The starting design was a nanobody modelled against an archaeal HTH arsR-type domain-containing protein.

Target sequence: MNYFICMDYDMLAFVKDGKYRIKVLQYLRDNPRLSSEIASYLAIKPASTSRILRDLKDKGLVNSISENTRTVLYSLSDKGKKILEVLK

Starting nanobody: EVQLVESGGGLVQPGGSLRLSCAASGYTSSIAIMGWYRQAPGKGREFVAAITSSGLTLYADSVKGRFTISRDNSKNTVYLQMNSLRAEDTAVYYCAALESGGGPRAYWGQGTQVTVSS

The two are predicted to dock like this:
Amino acid sequence: MNYFICMDYDMLAFVKDGKYRIKVLQYLRDNPRLSSEIASYLAIKPASTSRILRDLKDKGLVNSISENTRTVLYSLSDKGKKILEVLK
Amino acid sequence: EVQLVESGGGLVQPGGSLRLSCAASGYTSSIAIMGWYRQAPGKGREFVAAITSSGLTLYADSVKGRFTISRDNSKNTVYLQMNSLRAEDTAVYYCAALESGGGPRAYWGQGTQVTVSS
């Protein structure tokens, strides 16, 4: 008998605990988005958006490319895609 | 205001190649990220590839290994080399420019048609 101890339960709790975390992951499902696009989508300030995205990136749920802190393009990581599949 | 002019689209057989170009003008600051999106009939606009001014790249999974994005910063021009083309790559390809400190939306070109058909 095999038990799957899914460390994703801690990650699921993290994702569900944030007011905007699920919304950001969902918004990134189809396309990468600029941090400014995400801020507009959530209707919150850039600083709040940056904090949400830093937390998601620190957990390995998103990747990013940038030249500077103002223009950052975010995409779902493979881990982020898997978490969204579990969150029904 | 940034203006983008795409070129290089056309009709090509499956397995063929095309190179798209997009020149940017009218910018007031450096263009941090340039990229390509595409839209097939009846579908939403899909991300293809992006590149930063320092050369960091991002590709959609569907094009990795077949498409290569590059840019010439002196001309603010981005290129998309498309190899091993498939029917599913048929779309209008749009150039995008993401200015530093810009608004919530990118600047877009008018698009160039790529048709992959035998």

Residues are numbered sequentially along each chain and belong to the nanobody unless assigned to the target. The nanobody sat across the target's strands and neighboring loops. In CDR1, A32 and I33 packed on target T71. In CDR2, T52, S53 and S54 hydrogen-bonded to target E67, while L58 lay against target P32, L73 and S75. L98 of CDR3 rested on target L34. In the framework, R45 and F47 made backbone hydrogen bonds to target N31, and D61 formed a salt bridge with target K81.

All structures and binding effects were computed rather than measured. Each design was built on, and compared with, the best one so far, called the baseline.

## Design 1: S53->D

S53->D was predicted to destabilize the complex greatly. S53 in CDR2 had packed on target E67 and hydrogen-bonded to it, whereas the variant could not be placed reliably. Aspartate probably traded a hydrogen-bond donor for a charge that repelled the glutamate. S53 was retained.

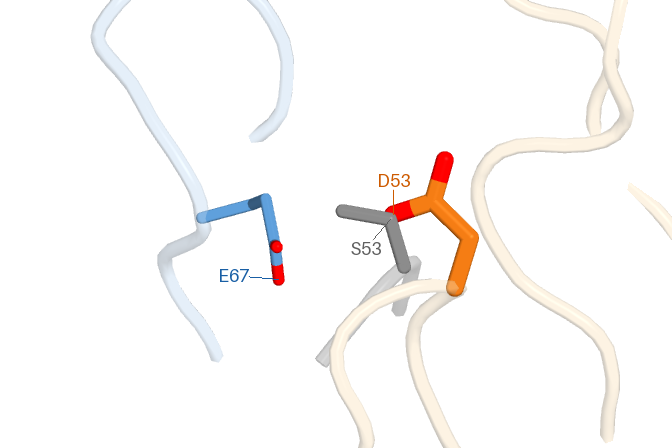
S53->D beside target E67, with the old side chain gray, the new one orange and the target blue. These views use one predicted model apiece and draw its polar contacts as dashes; only those that persist from model to model count as bonds in the text.

## Design 2: A106->H

For A106->H, the computed effect on binding was favorable. A106 in CDR3 had made no lasting contact, but histidine reached E37 on a target helix, and L56 gained packing on target I65. The larger, polar ring plausibly extended the interface toward this acidic residue. This design became the baseline.

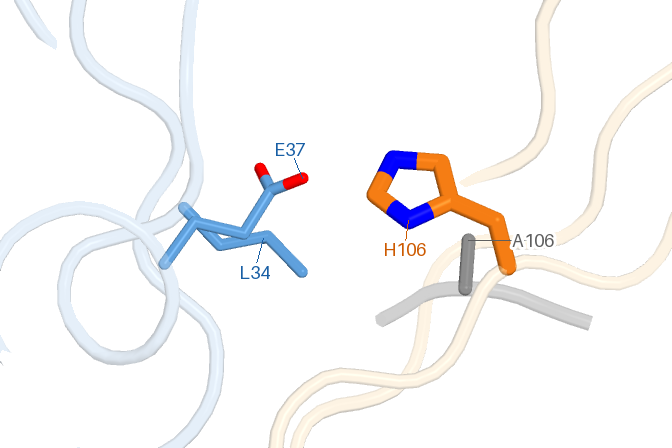
A106->H with target L34 and E37.

## Design 3: S100->G and G102->D

Together, S100->G and G102->D were predicted to raise affinity. S100 in CDR3 had hydrogen-bonded to the backbone of target R70, while G100 used its own backbone to bond to target T71. Position 102 made no stable contact before or after. Glycine may have let the loop settle differently, although this design could not separate the substitutions. Both were carried forward.

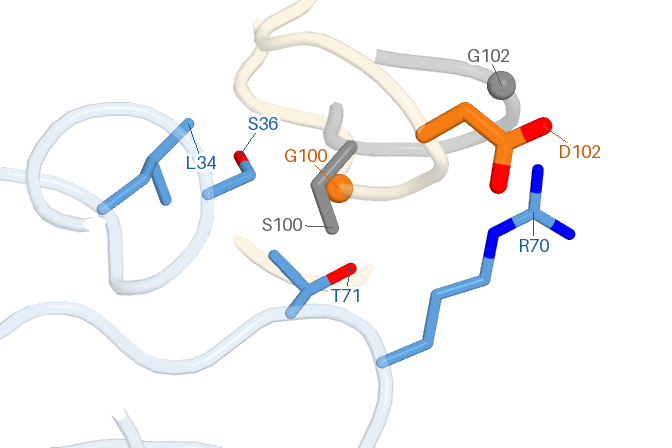
S100->G and G102->D with target L34, S36, R70 and T71.

## Design 4: S54->T and L58->F

The variant with S54->T and L58->F was expected to bind far less strongly than the baseline. In CDR2, S54 had hydrogen-bonded to target E67 and L58 had packed on target P32, L73 and S75. No dependable binding mode emerged. Either the added methyl or the aromatic ring could have crowded the interface, and neither was kept.

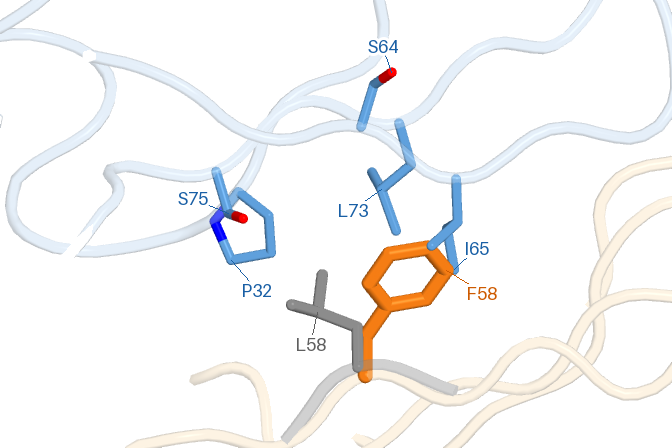
L58->F laid onto the earlier design's pose, with target P32, S64, I65, L73 and S75.

## Design 5: G101->F

Checked in silico, G101->F looked like a downgrade. G101 in CDR3 had only grazed target R70, whereas phenylalanine packed on it and added a hydrogen bond between the backbones. These gains did not explain the result, though losing glycine's flexibility may have outweighed them. The baseline stood.

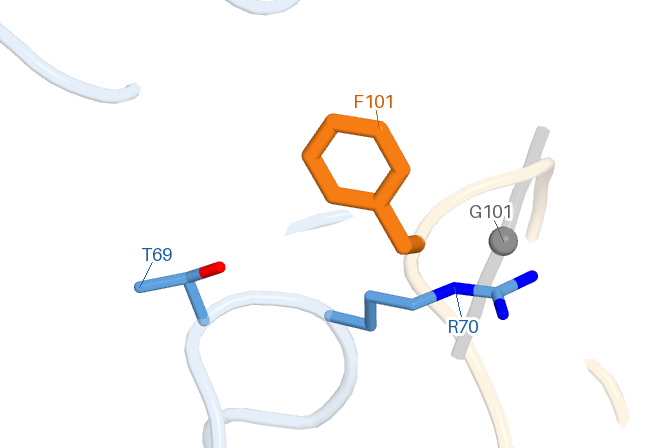
G101->F with target T69 and R70.

## Design 6: A32->E

With A32->E introduced, the prediction was severe impairment of binding. A32 in CDR1 had packed on target T71, and the variant found no convincing placement. A long, charged side chain was probably hard to accommodate where a methyl group had sat. The substitution was dropped.

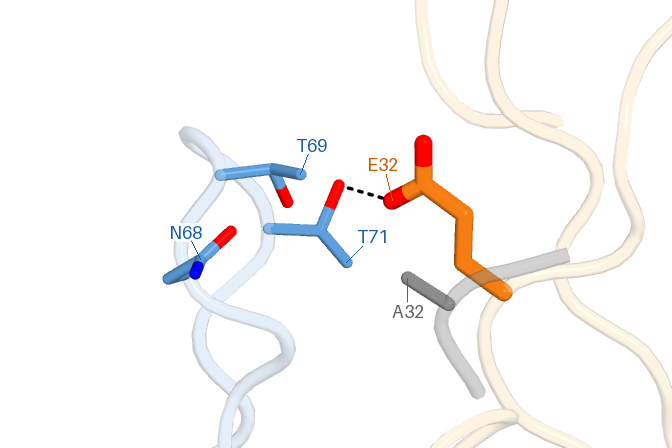
A32->E with target N68, T69 and T71.

## Design 7: L98->Y

L98->Y was predicted to destabilize the complex strongly. L98 in CDR3 had packed on target L34 and L73, but tyrosine kept only the L34 contact. New hydrogen bonds, from the S53 backbone to target E67 and from H106 to target E37, did not compensate. A flat ring seemed to fit the two target leucines less well than a branched aliphatic chain. L98 stayed.

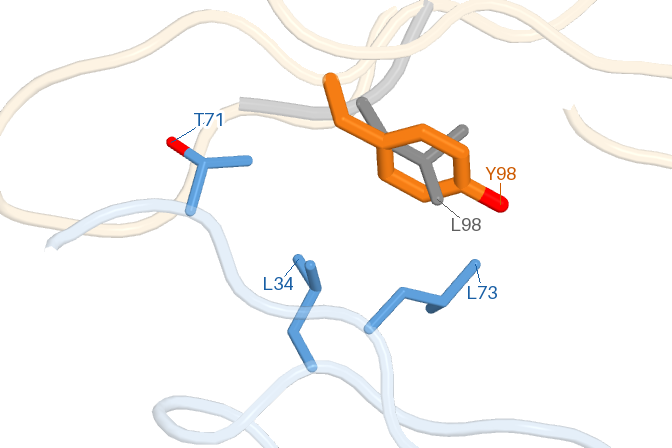
L98->Y with target L34, T71 and L73.

## Design 8: A32->S

The computed call for A32->S was favorable. Serine gave up alanine's packing on target T71 and only brushed target E67. S53 gained a backbone hydrogen bond to that glutamate, while T52 and the S54 backbone lost theirs and T52 stopped packing on target S66. The contacts offered no clear explanation, but a small, neutral hydroxyl may have suited these polar surroundings. This design became the baseline.

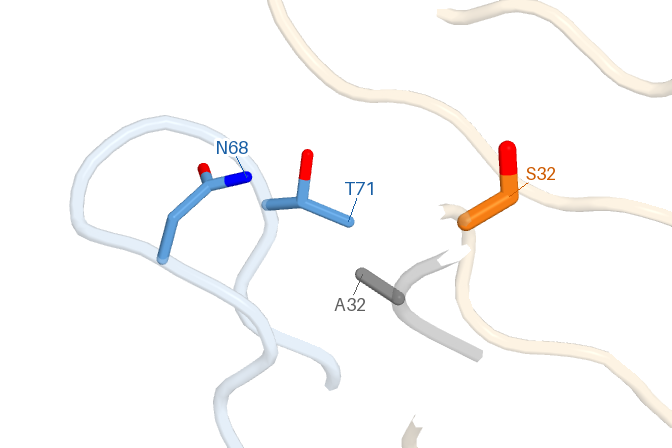
A32->S with target N68 and T71.

## Design 9: E99->V and H106->K

The model suggested that E99->V with H106->K left affinity lower than before. In CDR3, E99 had lightly touched target L34 and T71, and valine grazed only T71. Lysine turned histidine's now marginal contact with target E37 into a salt bridge. That charge pair was not enough, and the loss could not be assigned to either substitution. Both were discarded.

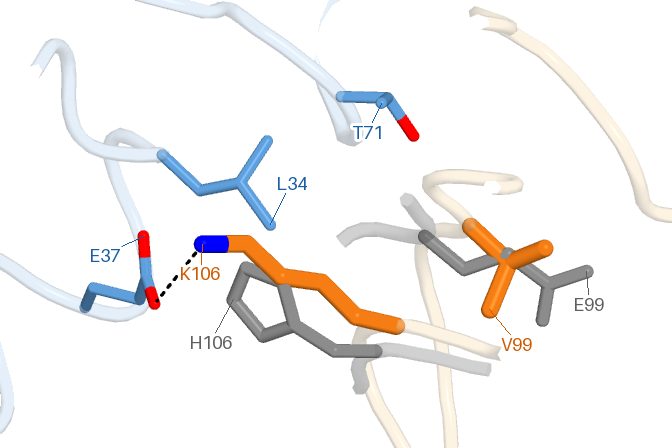
H106->K and E99->V with target L34, E37 and T71.

## Design 10: L98->G and G100->N

The variant carrying L98->G and G100->N was predicted to bind far less strongly. Packing on target L34 and L73 vanished at position 98, as did the bond to target T71 at position 100. The nanobody shifted, losing I33's packing and both framework bonds to target N31. P104 now met target L73, and R105 bonded to the target P32 backbone but approached the like-charged target R33. Removing a hydrophobic anchor, restricting the backbone, or both may have unseated CDR3. Neither substitution was kept.

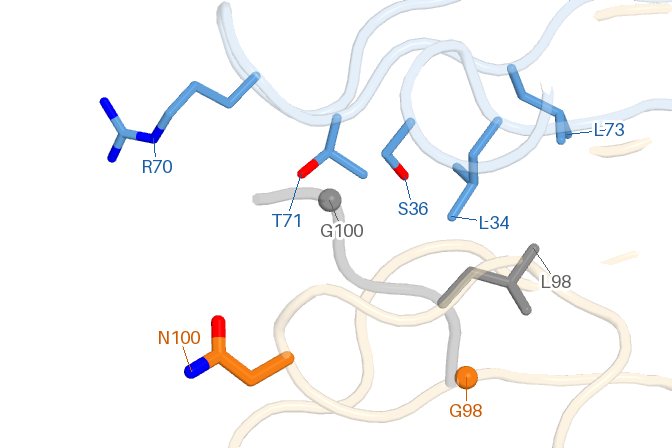
L98->G and G100->N with target L34, S36, R70, T71 and L73.

## Design 11: S32->R and P104->H

In silico, S32->R with P104->H looked like a major downgrade. Arginine packed on target E67 and T71, where serine had hardly made contact. In CDR3, histidine reached target S36 and E37, whereas proline had lacked a steady partner. The added contacts did not account for the decline, which might have reflected bulk in CDR1 or loss of proline's rigidity. The baseline was unchanged.

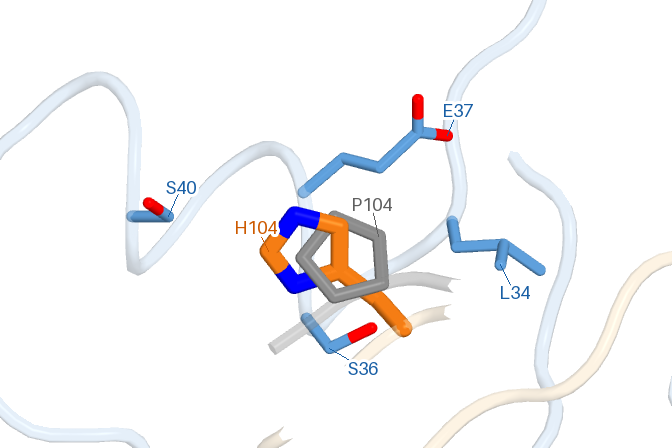
P104->H with target L34, S36, E37 and S40.

## Design 12: S32->D and G103->L

For S32->D with G103->L, the computed verdict was severe impairment. Unlike serine, aspartate packed on target E67 and T71 and hydrogen-bonded to target N68 and T71. Position 103 in CDR3 remained without a stable contact. T52 and S54 regained contacts, but I33 left target T71 and L98 left target L73. An acid beside target E67, or a less flexible CDR3, could have been responsible. Both substitutions were rejected.

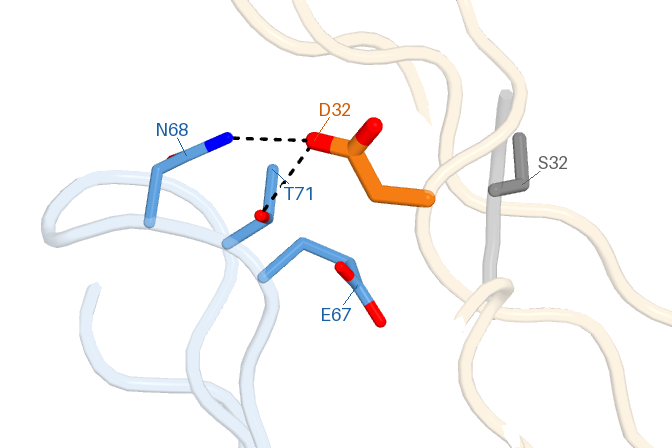
S32->D with target E67, N68 and T71.

## Design 13: A50->L

A50->L was predicted to destabilize the complex greatly. A50 in CDR2 had just touched target I65 and L73, and with leucine no reliable complex was obtained. Although those neighbors were hydrophobic, there was probably too little room for a larger side chain. A50 was retained.

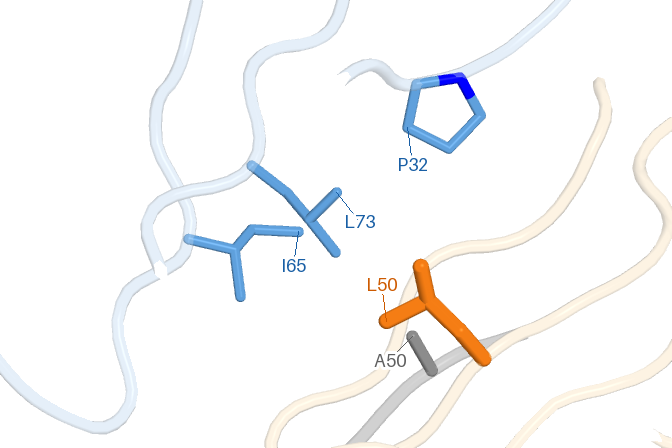
A50->L with target P32, I65 and L73.

## Design 14: G101->F

G101->F was evaluated again, now alongside S32, and the predicted effect was unfavorable. Glycine had skimmed target S36 and R70. Phenylalanine packed on target R70, while I33 gained target L73 and P104 gained target S36. As in design 5, extra packing did not help, which suggested that the loop favored glycine here. G101 stayed.

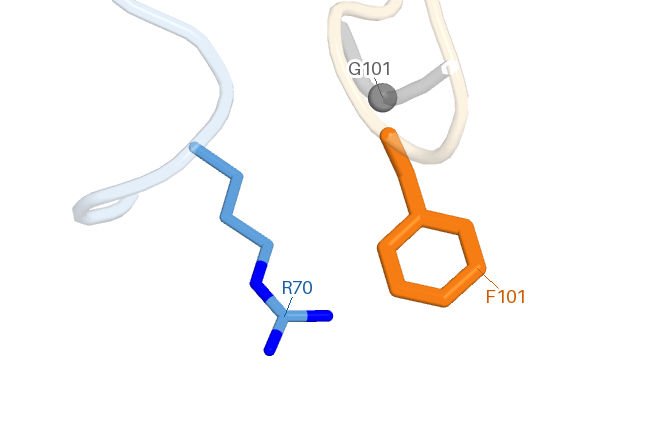
G101->F with target R70.

## Design 15: S32->K

The model suggested that S32->K lowered affinity. Lysine replaced serine's faint contact with packing on target E67 and T71, and the T52 and S54 contacts lost in design 8 returned. No salt bridge to target E67 appeared. Taken with the other variants, this pointed to a preference for a small, uncharged residue at position 32. S32 was kept.

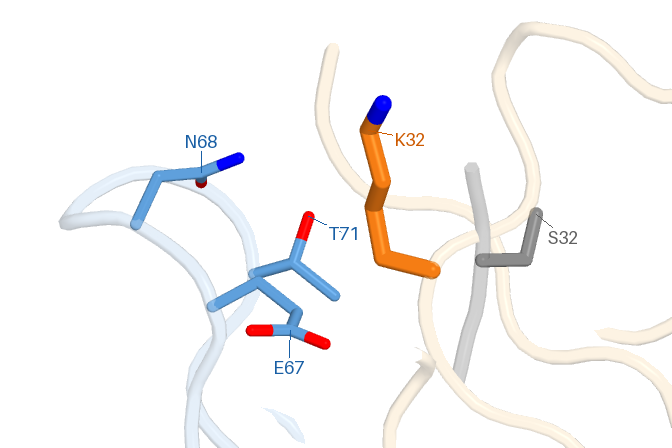
S32->K with target E67, N68 and T71.

## Design 16: G100->S

The G100->S reversion was expected to bind less strongly than the baseline. Serine kept the backbone bond to target T71 and restored the bond to the target R70 backbone, but R45 lost its bond to target N31. This isolated change supported a contribution from glycine in design 3, perhaps through backbone freedom. G100 remained.

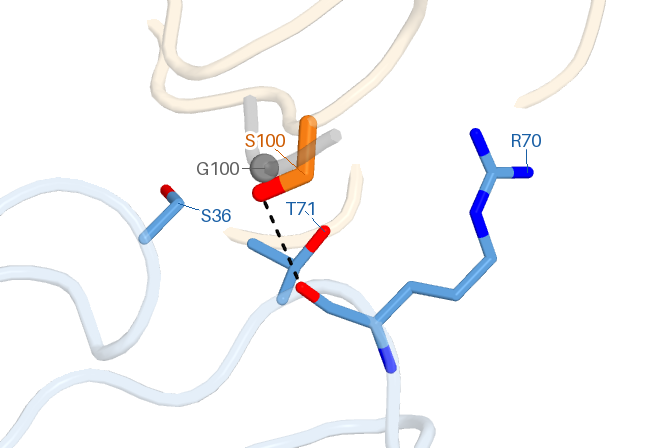
G100->S with target S36, R70 and T71.

## Design 17: L98->F

Checked in silico, L98->F looked like a large downgrade. Like tyrosine, phenylalanine packed on target L34 but lost target L73. G101 gained a backbone bond to target R70, while those from R45 to target N31 and from G100 to target T71 disappeared. Because this ring lacked a hydroxyl, shape seemed a likelier problem than polarity for both aromatics. L98 was retained.

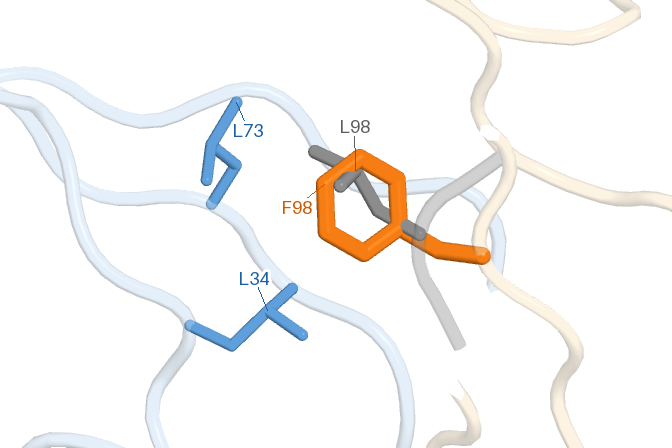
L98->F with target L34 and L73.

## Design 18: L58->T and L98->R

With L58->T and L98->R introduced, binding was predicted to be severely impaired. L58 had covered target P32, L73 and S75, and L98 had covered target L34 and L73. The variant could not be positioned with confidence. A smaller polar residue and a charged one probably both suited this largely nonpolar patch poorly, although their effects were not separated. Neither was kept.

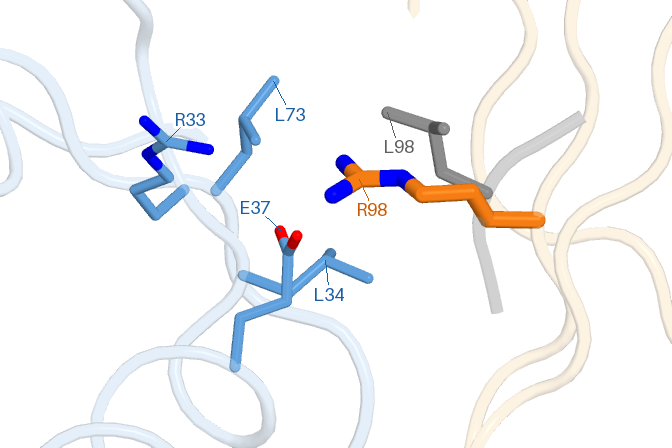
L98->R laid onto the earlier design's pose, with target R33, L34, E37 and L73.

## Final design and target preferences

Design 8 was the best overall, carrying A32->S, S100->G, G102->D and A106->H. Its interface was modelled with confidence, and it was predicted to bind far better than the starting design.

Final nanobody: EVQLVESGGGLVQPGGSLRLSCAASGYTSSISIMGWYRQAPGKGREFVAAITSSGLTLYADSVKGRFTISRDNSKNTVYLQMNSLRAEDTAVYYCAALEGGDGPRHYWGQGTQVTVSS

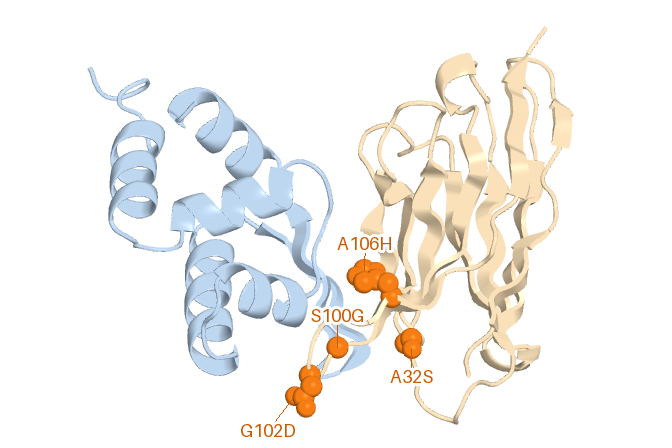
The whole final complex, with the target pale blue, the nanobody pale orange and side chains that differ from the start as orange spheres.

The predictions favored aliphatic packing at the core, with L58 on target P32, L73 and S75, L98 on target L34 and L73, L56 on target I65, and I33 on target E67 and T71. Around this core, they favored a neutral hydrogen-bond donor at position 53 for target E67, small residues at positions 32 and 50, and glycines at 100 and 101. Histidine was preferred to alanine at 106, near target E37, while the contribution of D102 remained unresolved. The framework kept its backbone bonds from R45 and F47 to target N31 and its salt bridge from D61 to target K81, despite the nearby target D78.

The predictions argued against acids facing target E67, charged residues at position 32, extra bulk at 50 and aromatic rings at 98 or 101. Added contacts often accompanied weaker predicted binding, so a close fit and a flexible CDR3 appeared to matter more than enlarging the interface.